The surface covered by the binder was a mainly helical face of a putative redox protein from Pseudomonadota, rich in arginine and lysine but including a small nonpolar patch. The binder was a helical miniprotein of 81 residues. All structures and binding outcomes were predicted from modeled complexes, and none was measured.

Target sequence: MSGIVVVAENGQGRYQQAVTVGQHQLIADEPVSVGGADAGPAPFDLVMAGLGACTSMTLRMYAERKGLALAHVSVALSHQKITLDGVARDRIERTISLTGELTADQRQRLLEIANKCPVHRALSQSLVIESALAT

Starting binder sequence: NSPAVRRELRRILRRLLRQQAEVAAALERIPRSNGERRYAAVKLLDQIQFAIDLTEDGKDPNDGRIFGADATRAYREFMAS

In silico complex, binder last:
């Protein structure tokens, strides 16, 4: 409800974080291979989860408003470091599975709509991040 | 798209851009203590931008018409509240 995300150490393991959004709670951590306890998704996993959820919800909203027979959506995401024109970049592959009585044109349009979700738009641009210490 | 359709989509786009600017300005005036209204403004800005994107892409003119109208209705309800 508030739109505020609080991430705080919970005192368990080396890196474990309690994530709170209103009444919702989840755990973030790192894998054992880098010194965590694998008690929850890693930071970039959470970024991809947000993109995946936004993608799926946007497709559902569009399909409902347009009367498309979209039975199910699932979104699989992965992350790689790449070099593009000599610059190191983060690449997200997003694979969208759609089931239902959809024409080829409708499937293609839904793919285009996925690119218009708010989180996709935000991540594909330079974010403005401002930082301050709590007083 | 026909010239008439393109003119209609441009009109829709101009309206949405104006409404986007007004909501953005309103958001700057909402106190940080009013998280519910601030969140509503953010969600409305997302809805308006989605309609802008559909209107600009023009691949299905009905998308701009439908989602543009939905965004305008949400904008009017927000500004009146």
């Amino acid at each position: 409800m508030s739109g505020i995300v609080v991430v705080a150490e919970n005192g368990q393991g080396r890196y474990q974080q309690a994530v709170t959004v209103g009444q919702h709670q989840l755990i973030a951590d790192e894998p054992v291979s880098v010194g965590g306890a694998d008690a929850g998704p890693a930071p970039f996993d959470l970024v991809m989860a947000g993109l995946g959820a936004c993608t799926s919800m946007t497709l559902r909203m569009y399909a409902e408003r347009k009367g498309l027979a979209l039975a199910h959506v699932s979104v699989a995401l992965s992350h790689q470091k790449i070099t593009l024109d000599g610059v190191a970049r983060d690449r997200i592959e997003r694979t969208i599975s759609l089931t239902g009585e959809l024409t080829a044109d409708q499937r293609q349009r839904l793919l285009e709509i996925a690119n218009k979700c708010p989180v996709h738009r935000a991540l594909s641009q330079s974010l403005v991040i401002e930082s301050a210490l709590a007083t | 798209n026909s010239p008439a359709v393109r003119r209609e989509l441009r009109r829709i786009l101009r309206r949405l851009l104006r409404q986007q600017a007004e909501v953005a300005a309103a958001l700057e005036r909402i106190p940080r203590s009013n998280g519910e209204r601030r969140y509503a403004a953010v969600k409305l800005l997302d809805q308006i931008q989605f309609a802008i994107d559909l209107t600009e892409d023009g691949k299905d003119p009905n998308d701009g018409r439908i989602f543009g109208a939905d965004a305008t209705r949400a904008y009017r309800e927000f500004m009146a509240s």

In the starting model, Phe50 on the binder's second helix lay against target Thr58, Met61, Ile113 and Lys116. Phe67, on the third helix, rested on target Met61, Tyr62, Arg65 and Lys66. Around these rings, binder aspartates formed salt bridges with the target's basic side chains. This design was the current lead at the outset, and each variant was made from and compared with the lead of its round.

In round 1, with phenylalanine in place of Tyr39, predicted binding was far worse. The tyrosine, on the binder's second helix, had only grazed target Met1 and Gly3, and the variant could not be placed reliably. Such light contact did not explain the cost of removing a hydroxyl group.

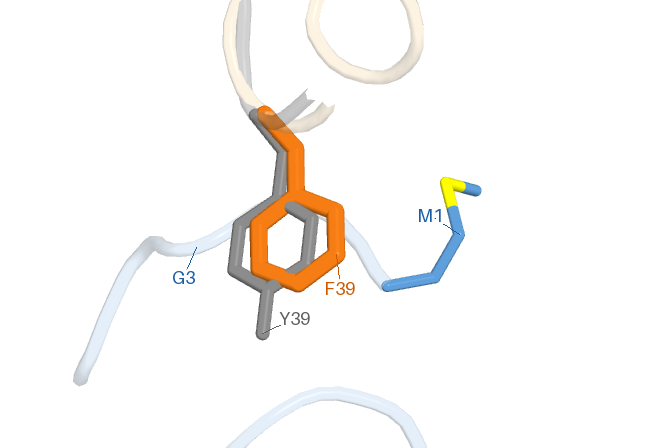
Phenylalanine in place of Tyr39, overlaid on the lead's pose, with the old side chain gray, the new one orange, and target Met1 and Gly3 blue. The close-ups each come from a single predicted structure, whose polar contacts are dashed; the text follows the consensus of the predictions, so the two can differ.

Once round 2 put valine in place of Asp46, tryptophan in place of Asp53 and glutamate in place of Leu54, binding was expected to decrease sharply. On the second helix, Asp46 had touched target Pro118, Asp53 had paired with target Arg121, and both Asp53 and Leu54 had leaned on target Lys116. No dependable arrangement emerged. The lost salt bridge may have contributed, but the edits were not separable.

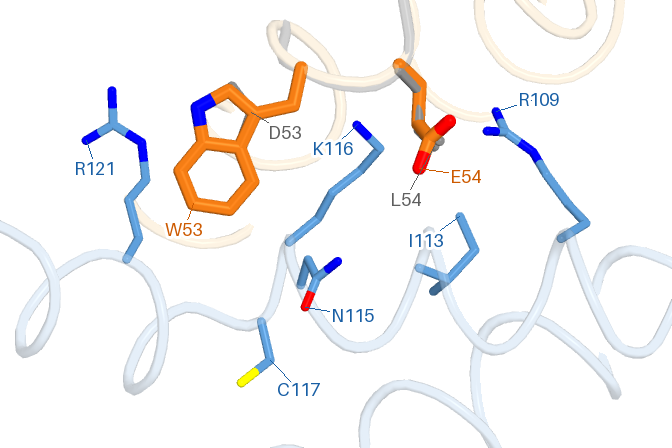
Tryptophan in place of Asp53 and glutamate in place of Leu54, overlaid on the lead's pose near target Arg109, Ile113, Lys116 and Arg121.

With glutamate in place of Gln49 in round 3, the complex was predicted to form much less readily. This second-helix glutamine had lain against target Arg121 and hydrogen-bonded to it. Glutamate could in principle have made a salt bridge, yet the variant's position was uncertain, suggesting that opposite charge was no substitute for the neutral amide.

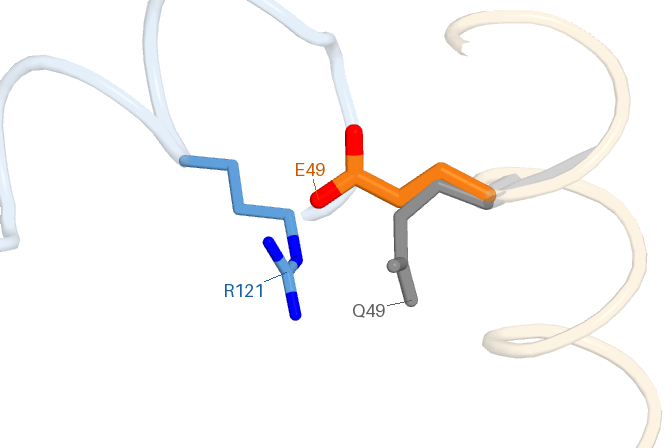
Glutamate in place of Gln49, overlaid on the lead's pose beside target Arg121.

Round 4 introduced aspartate in place of Glu36, tyrosine in place of Phe50 and tyrosine in place of Phe67. Predicted affinity worsened greatly. Binder Glu36 had touched target Met1, and both phenylalanines had lain against the target's helices, but the new contacts were unresolved. Burying hydroxyl groups without partners can be costly, although the rings could not be singled out as the cause.

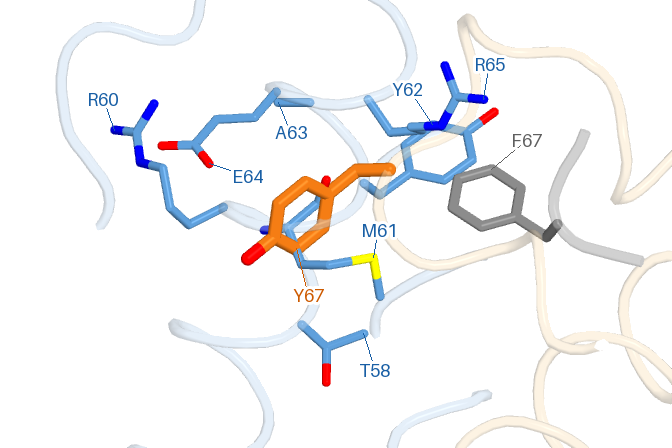
Tyrosine in place of Phe67, overlaid on the lead's pose near target Met61, Tyr62 and Arg65.

For round 5, with serine in place of Pro31, arginine in place of Glu36 and glutamate in place of Arg76, computed affinity was far down. Binder Pro31, in a loop, and Arg76, on the third helix, had made no lasting target contact, whereas Glu36 had reached target Met1. The variant lacked a credible placement, and the contacts did not reveal which edit mattered.

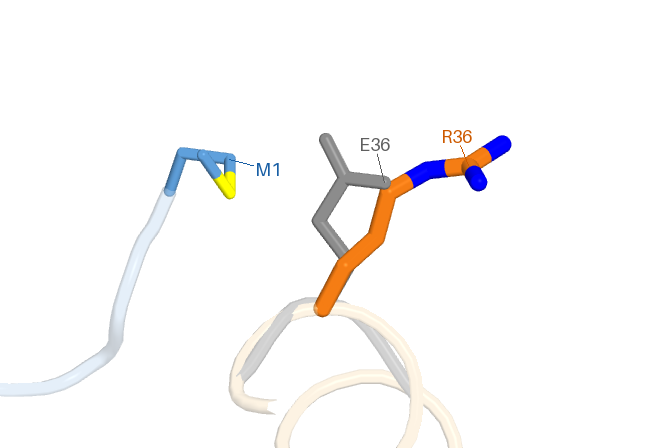
Arginine in place of Glu36, overlaid on the lead's pose beside target Met1.

Under the round 6 edit, aspartate in place of Leu54, predicted binding was worse. The leucine had rested against target Lys116, while the aspartate's contacts could not be established. Lysine carries its charge on a hydrocarbon stalk, which probably suited a nonpolar neighbor here better than an acid.

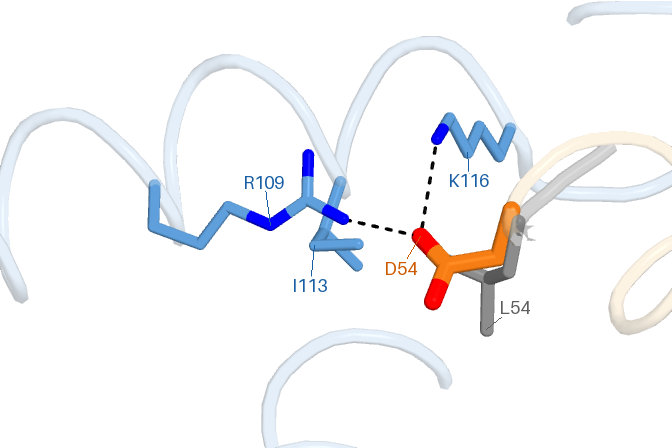
Aspartate in place of Leu54, with target Arg109, Ile113 and Lys116.

Once aspartate in place of Glu36 was tested alone in round 7, binding was expected to fall far below that of the current lead. The edit kept the charge but shortened a second-helix side chain that had reached target Met1, and the model no longer settled on a binding mode. That modest contact hardly explained the loss, but the result showed that round 4 could not be blamed simply on its tyrosines.

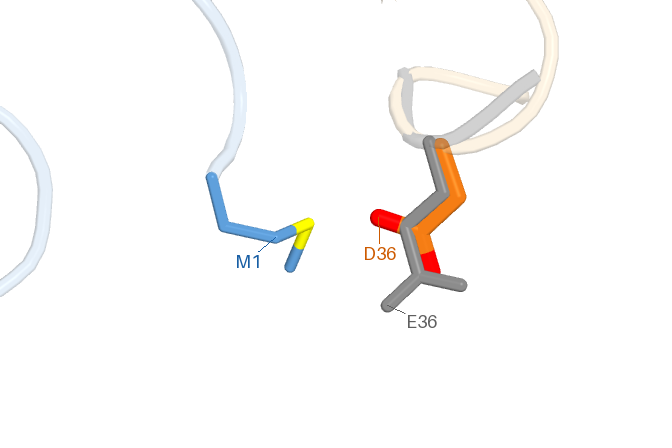
Aspartate in place of Glu36, overlaid on the lead's pose beside target Met1.

When the binder received lysine in place of Glu56 in round 8, the complex was predicted to form far less readily. This second-helix glutamate had no consistent target partner, and the variant's placement was doubtful, so contacts offered no explanation. Added positive charge may have been unfavorable near so basic a surface.

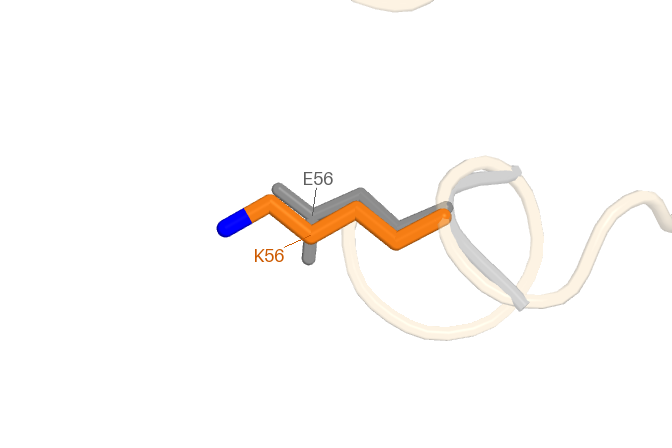
Lysine in place of Glu56, overlaid on the lead's pose, with no target residue close enough to draw.

Round 9 tested glycine in place of Asp53. Modeled affinity worsened. Glycine removed the side chain that had touched target Lys116 and formed a salt bridge with target Arg121, and no reliable interface remained. Both the lost pairing and glycine's tendency to loosen helices were plausible causes.

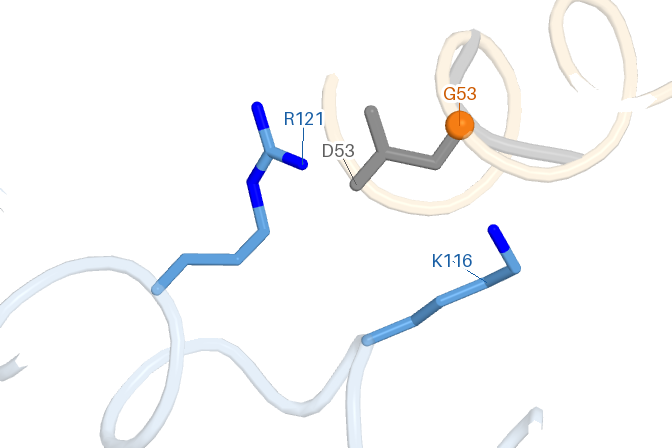
Glycine in place of Asp53, with target Lys116 and Arg121.

For tyrosine in place of Asp46, in round 10, predicted affinity was sharply down. The short aspartate had fitted against target Pro118, whereas the tyrosine variant could not be positioned with confidence. The ring may have been too bulky, or the negative charge may have mattered.

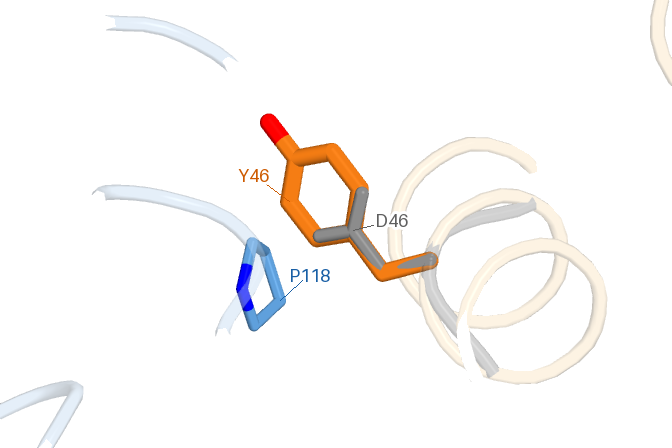
Tyrosine in place of Asp46, overlaid on the lead's pose beside target Pro118.

Under the round 11 edits, methionine in place of Phe50, tyrosine in place of Asp63 and tryptophan in place of Ile66, predicted binding was much worse. On the third helix, Asp63 had hydrogen-bonded to target Tyr62 and bridged target Lys66 and Arg109, while Ile66 had touched target Arg65. The new geometry was uncertain. Losing that acid, losing the Phe50 ring or adding bulk could each have contributed.

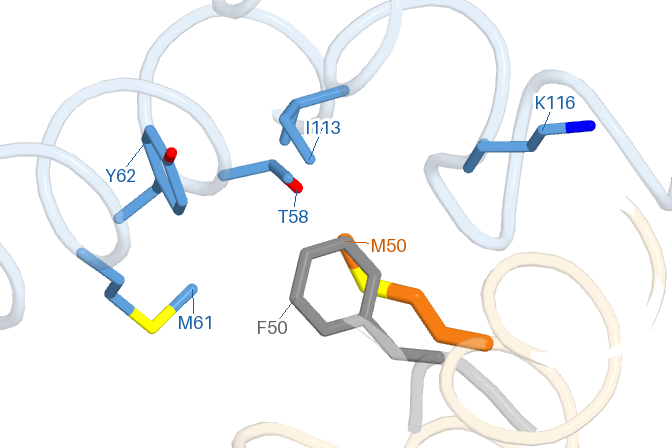
Methionine in place of Phe50, with target Thr58, Met61, Tyr62, Ile113 and Lys116.

Once round 12 combined arginine in place of Glu36, phenylalanine in place of Tyr39 and asparagine in place of Asp46, binding was expected to decrease greatly. The original residues had met the target's amino terminus and Pro118, and their replacements had no assignable contacts. The Tyr39 edit had already been costly alone, so any further effect of the more positive charge remained unknown.

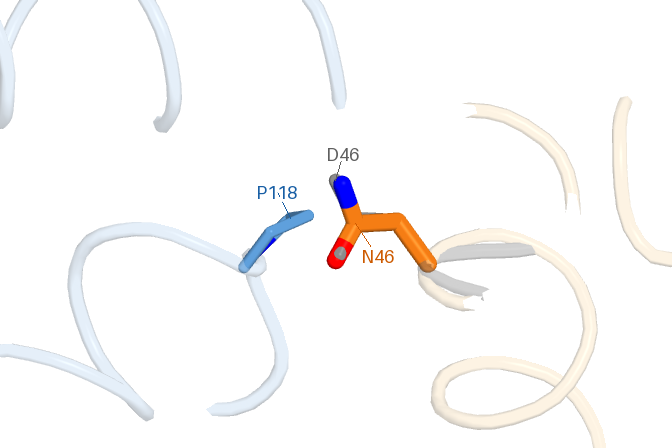
Asparagine in place of Asp46, overlaid on the lead's pose beside target Pro118.

With threonine in place of Gly35, glutamine in place of Asp57 and tryptophan in place of Phe67 in round 13, the complex was predicted to form much less readily. Binder Gly35 had brushed target Met1, and Asp57 had paired with target Arg109 and Lys116 despite lying near the target's acidic Glu112. No trustworthy fit was found. Neutralizing Asp57 may have hurt, as may the extra bulk at either of the other positions.

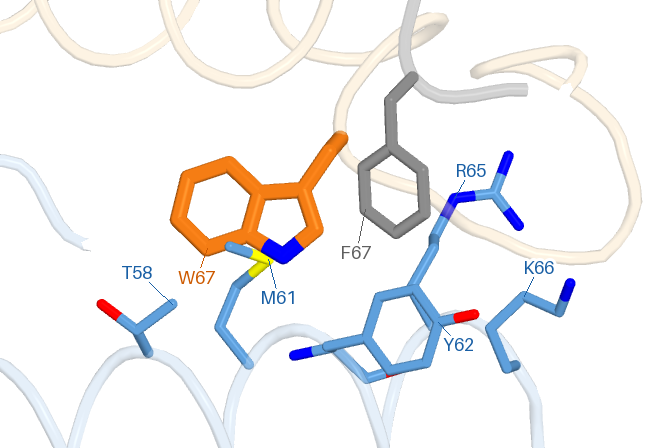
Tryptophan in place of Phe67, overlaid on the lead's pose near target Met61, Tyr62, Arg65 and Lys66.

Round 14 put tyrosine in place of Gln49. Predicted affinity worsened severely. The glutamine's hydrogen bond to target Arg121 had no dependable counterpart in the variant. Together with round 3, this suggested a preference for a neutral amide over either an acid or a large ring.

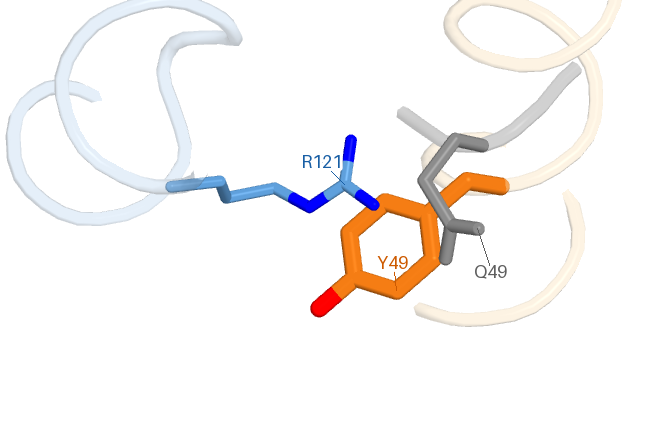
Tyrosine in place of Gln49, with target Arg121.

For lysine in place of Phe67, in round 15, computed affinity was far lower. The edit removed the ring that had covered target Met61 and Tyr62, and the binder's location became uncertain. Lost nonpolar packing and repulsion from target Arg65 and Lys66 were both likely contributors.

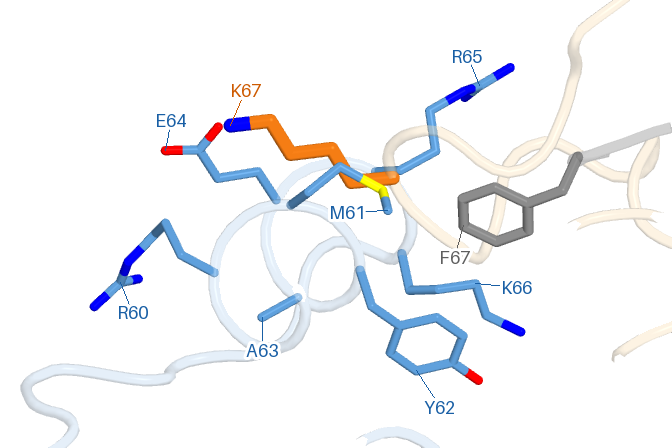
Lysine in place of Phe67, overlaid on the lead's pose near target Met61, Tyr62, Arg65 and Lys66.

Under the round 16 edit, leucine in place of Gly35, predicted binding was far worse. The glycine, early in the second helix, had only skimmed target Met1, and the variant yielded no convincing complex. Crowding of the target's amino terminus or a strained binder backbone was possible, but the contacts established neither.

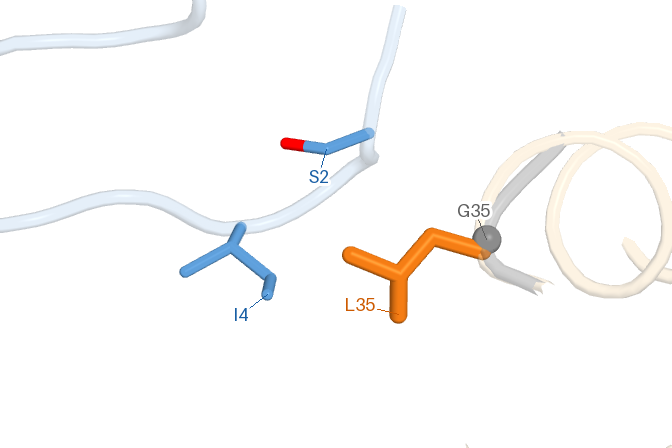
Leucine in place of Gly35, overlaid on the lead's pose near target Ser2 and Ile4.

Once round 17 put aspartate in place of Ile66, binding was expected to increase over the current lead. The isoleucine had lain against target Arg65, and the aspartate kept that contact while adding a salt bridge to target Lys66. Elsewhere, binder Asp70 gained packing against target Arg65, binder Glu36 left target Met1, and binder Asp60 lost its salt bridge to target Lys66. An acid apparently suited this basic pair better than a hydrocarbon did. The variant became the current lead.

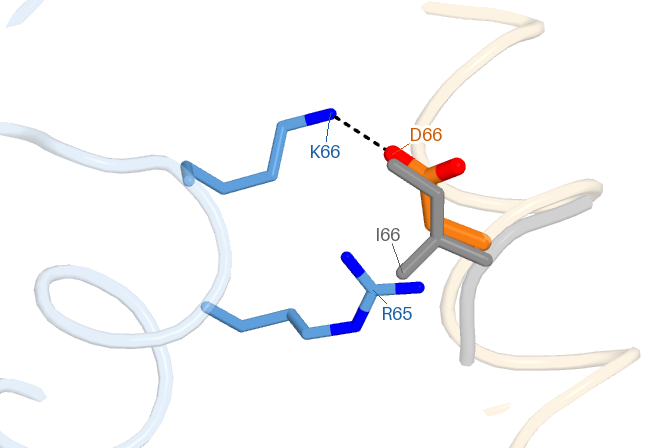
Aspartate in place of Ile66, with target Arg65 and Lys66.

When that lead received glycine in place of Pro3, alanine in place of Arg6 and alanine in place of Gly64 in round 18, the complex was predicted to form more readily. Positions 3 and 6 lay on the binder's first helix and position 64 on its third, and none held a target contact before or after. Binder Lys59 gained packing against target Glu112, a contact also seen in the starting model. Alanine may have steadied the third helix, and removing an arginine may have eased repulsion, but no edit was isolated. All three were carried forward.

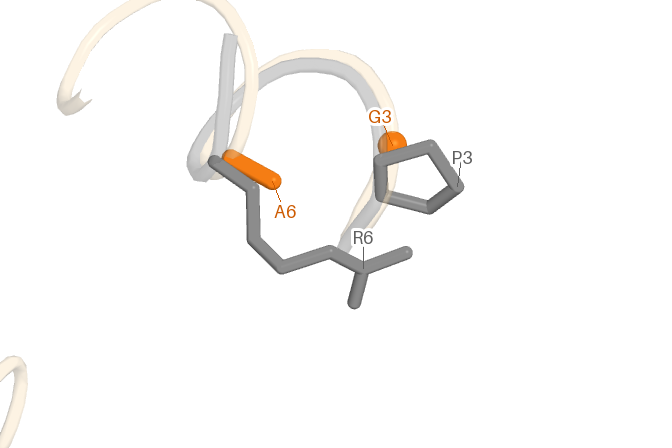
Glycine in place of Pro3 and alanine in place of Arg6, with no target residue close enough to draw.

Round 19 introduced leucine in place of Lys59. Predicted affinity was roughly maintained. This loop lysine had lain against target Glu112 and formed a salt bridge with it, whereas leucine made only glancing contact with target Arg109 and Glu112. The bridge therefore seemed to offer little net benefit, and the edit was not retained.

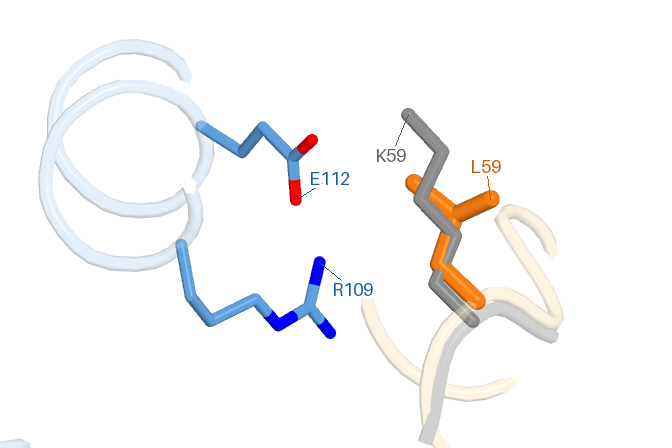
Leucine in place of Lys59, with target Arg109 and Glu112.

The best design overall was that of round 18, which was predicted to bind far better than the starting design and had a confidently modeled interface. It carried glycine in place of Pro3, alanine in place of Arg6, alanine in place of Gly64 and aspartate in place of Ile66.

Final binder sequence: NSGAVARELRRILRRLLRQQAEVAAALERIPRSNGERRYAAVKLLDQIQFAIDLTEDGKDPNDARDFGADATRAYREFMAS

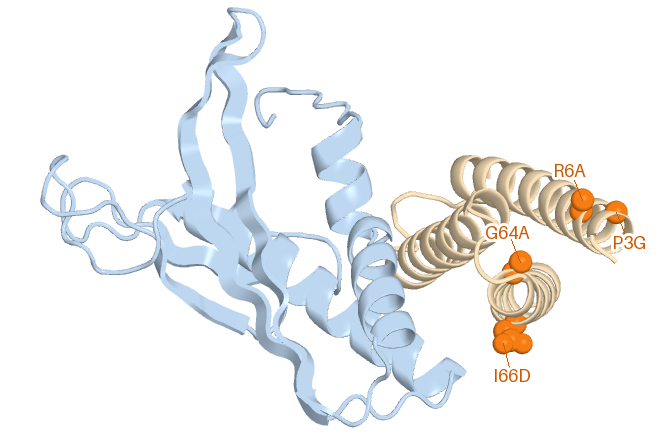
The final complex, with the target pale blue, the binder pale orange, and side chains that differ from the start shown as orange spheres.

Overall, the predictions favored a small nonpolar center bordered by acids on the binder's second and third helices. The center comprised Phe50 against target Thr58, Ile113 and Lys116, Leu54 along target Lys116, and Phe67 against target Tyr62, Arg65 and Lys66. Among the binder's acids, Asp53 paired with target Arg121, Asp57 with target Arg109 and Lys116, Asp63 with target Lys66 and Arg109, Asp66 with target Arg65 and Lys66, and Asp70 with target Arg65. Single edits supported the choices at binder positions 53, 54, 66 and 67, whereas the others rested on modeled contacts or combined edits. The predictions also favored the amide of Gln49 beside target Arg121 and the short Asp46 beside target Pro118, while tolerating leucine at binder position 59.

They disfavored lysine at binder positions 56 and 67, tyrosine at 46 and 49, and the replacements tried at Gly35, Glu36 and Tyr39, despite the light contacts of those three. Acids at 49 and 54 were disfavored as well. Even on this basic surface, the predictions rewarded an added acid only at binder position 66, where it reached the target's Arg65 and Lys66 and left the aromatic center in place.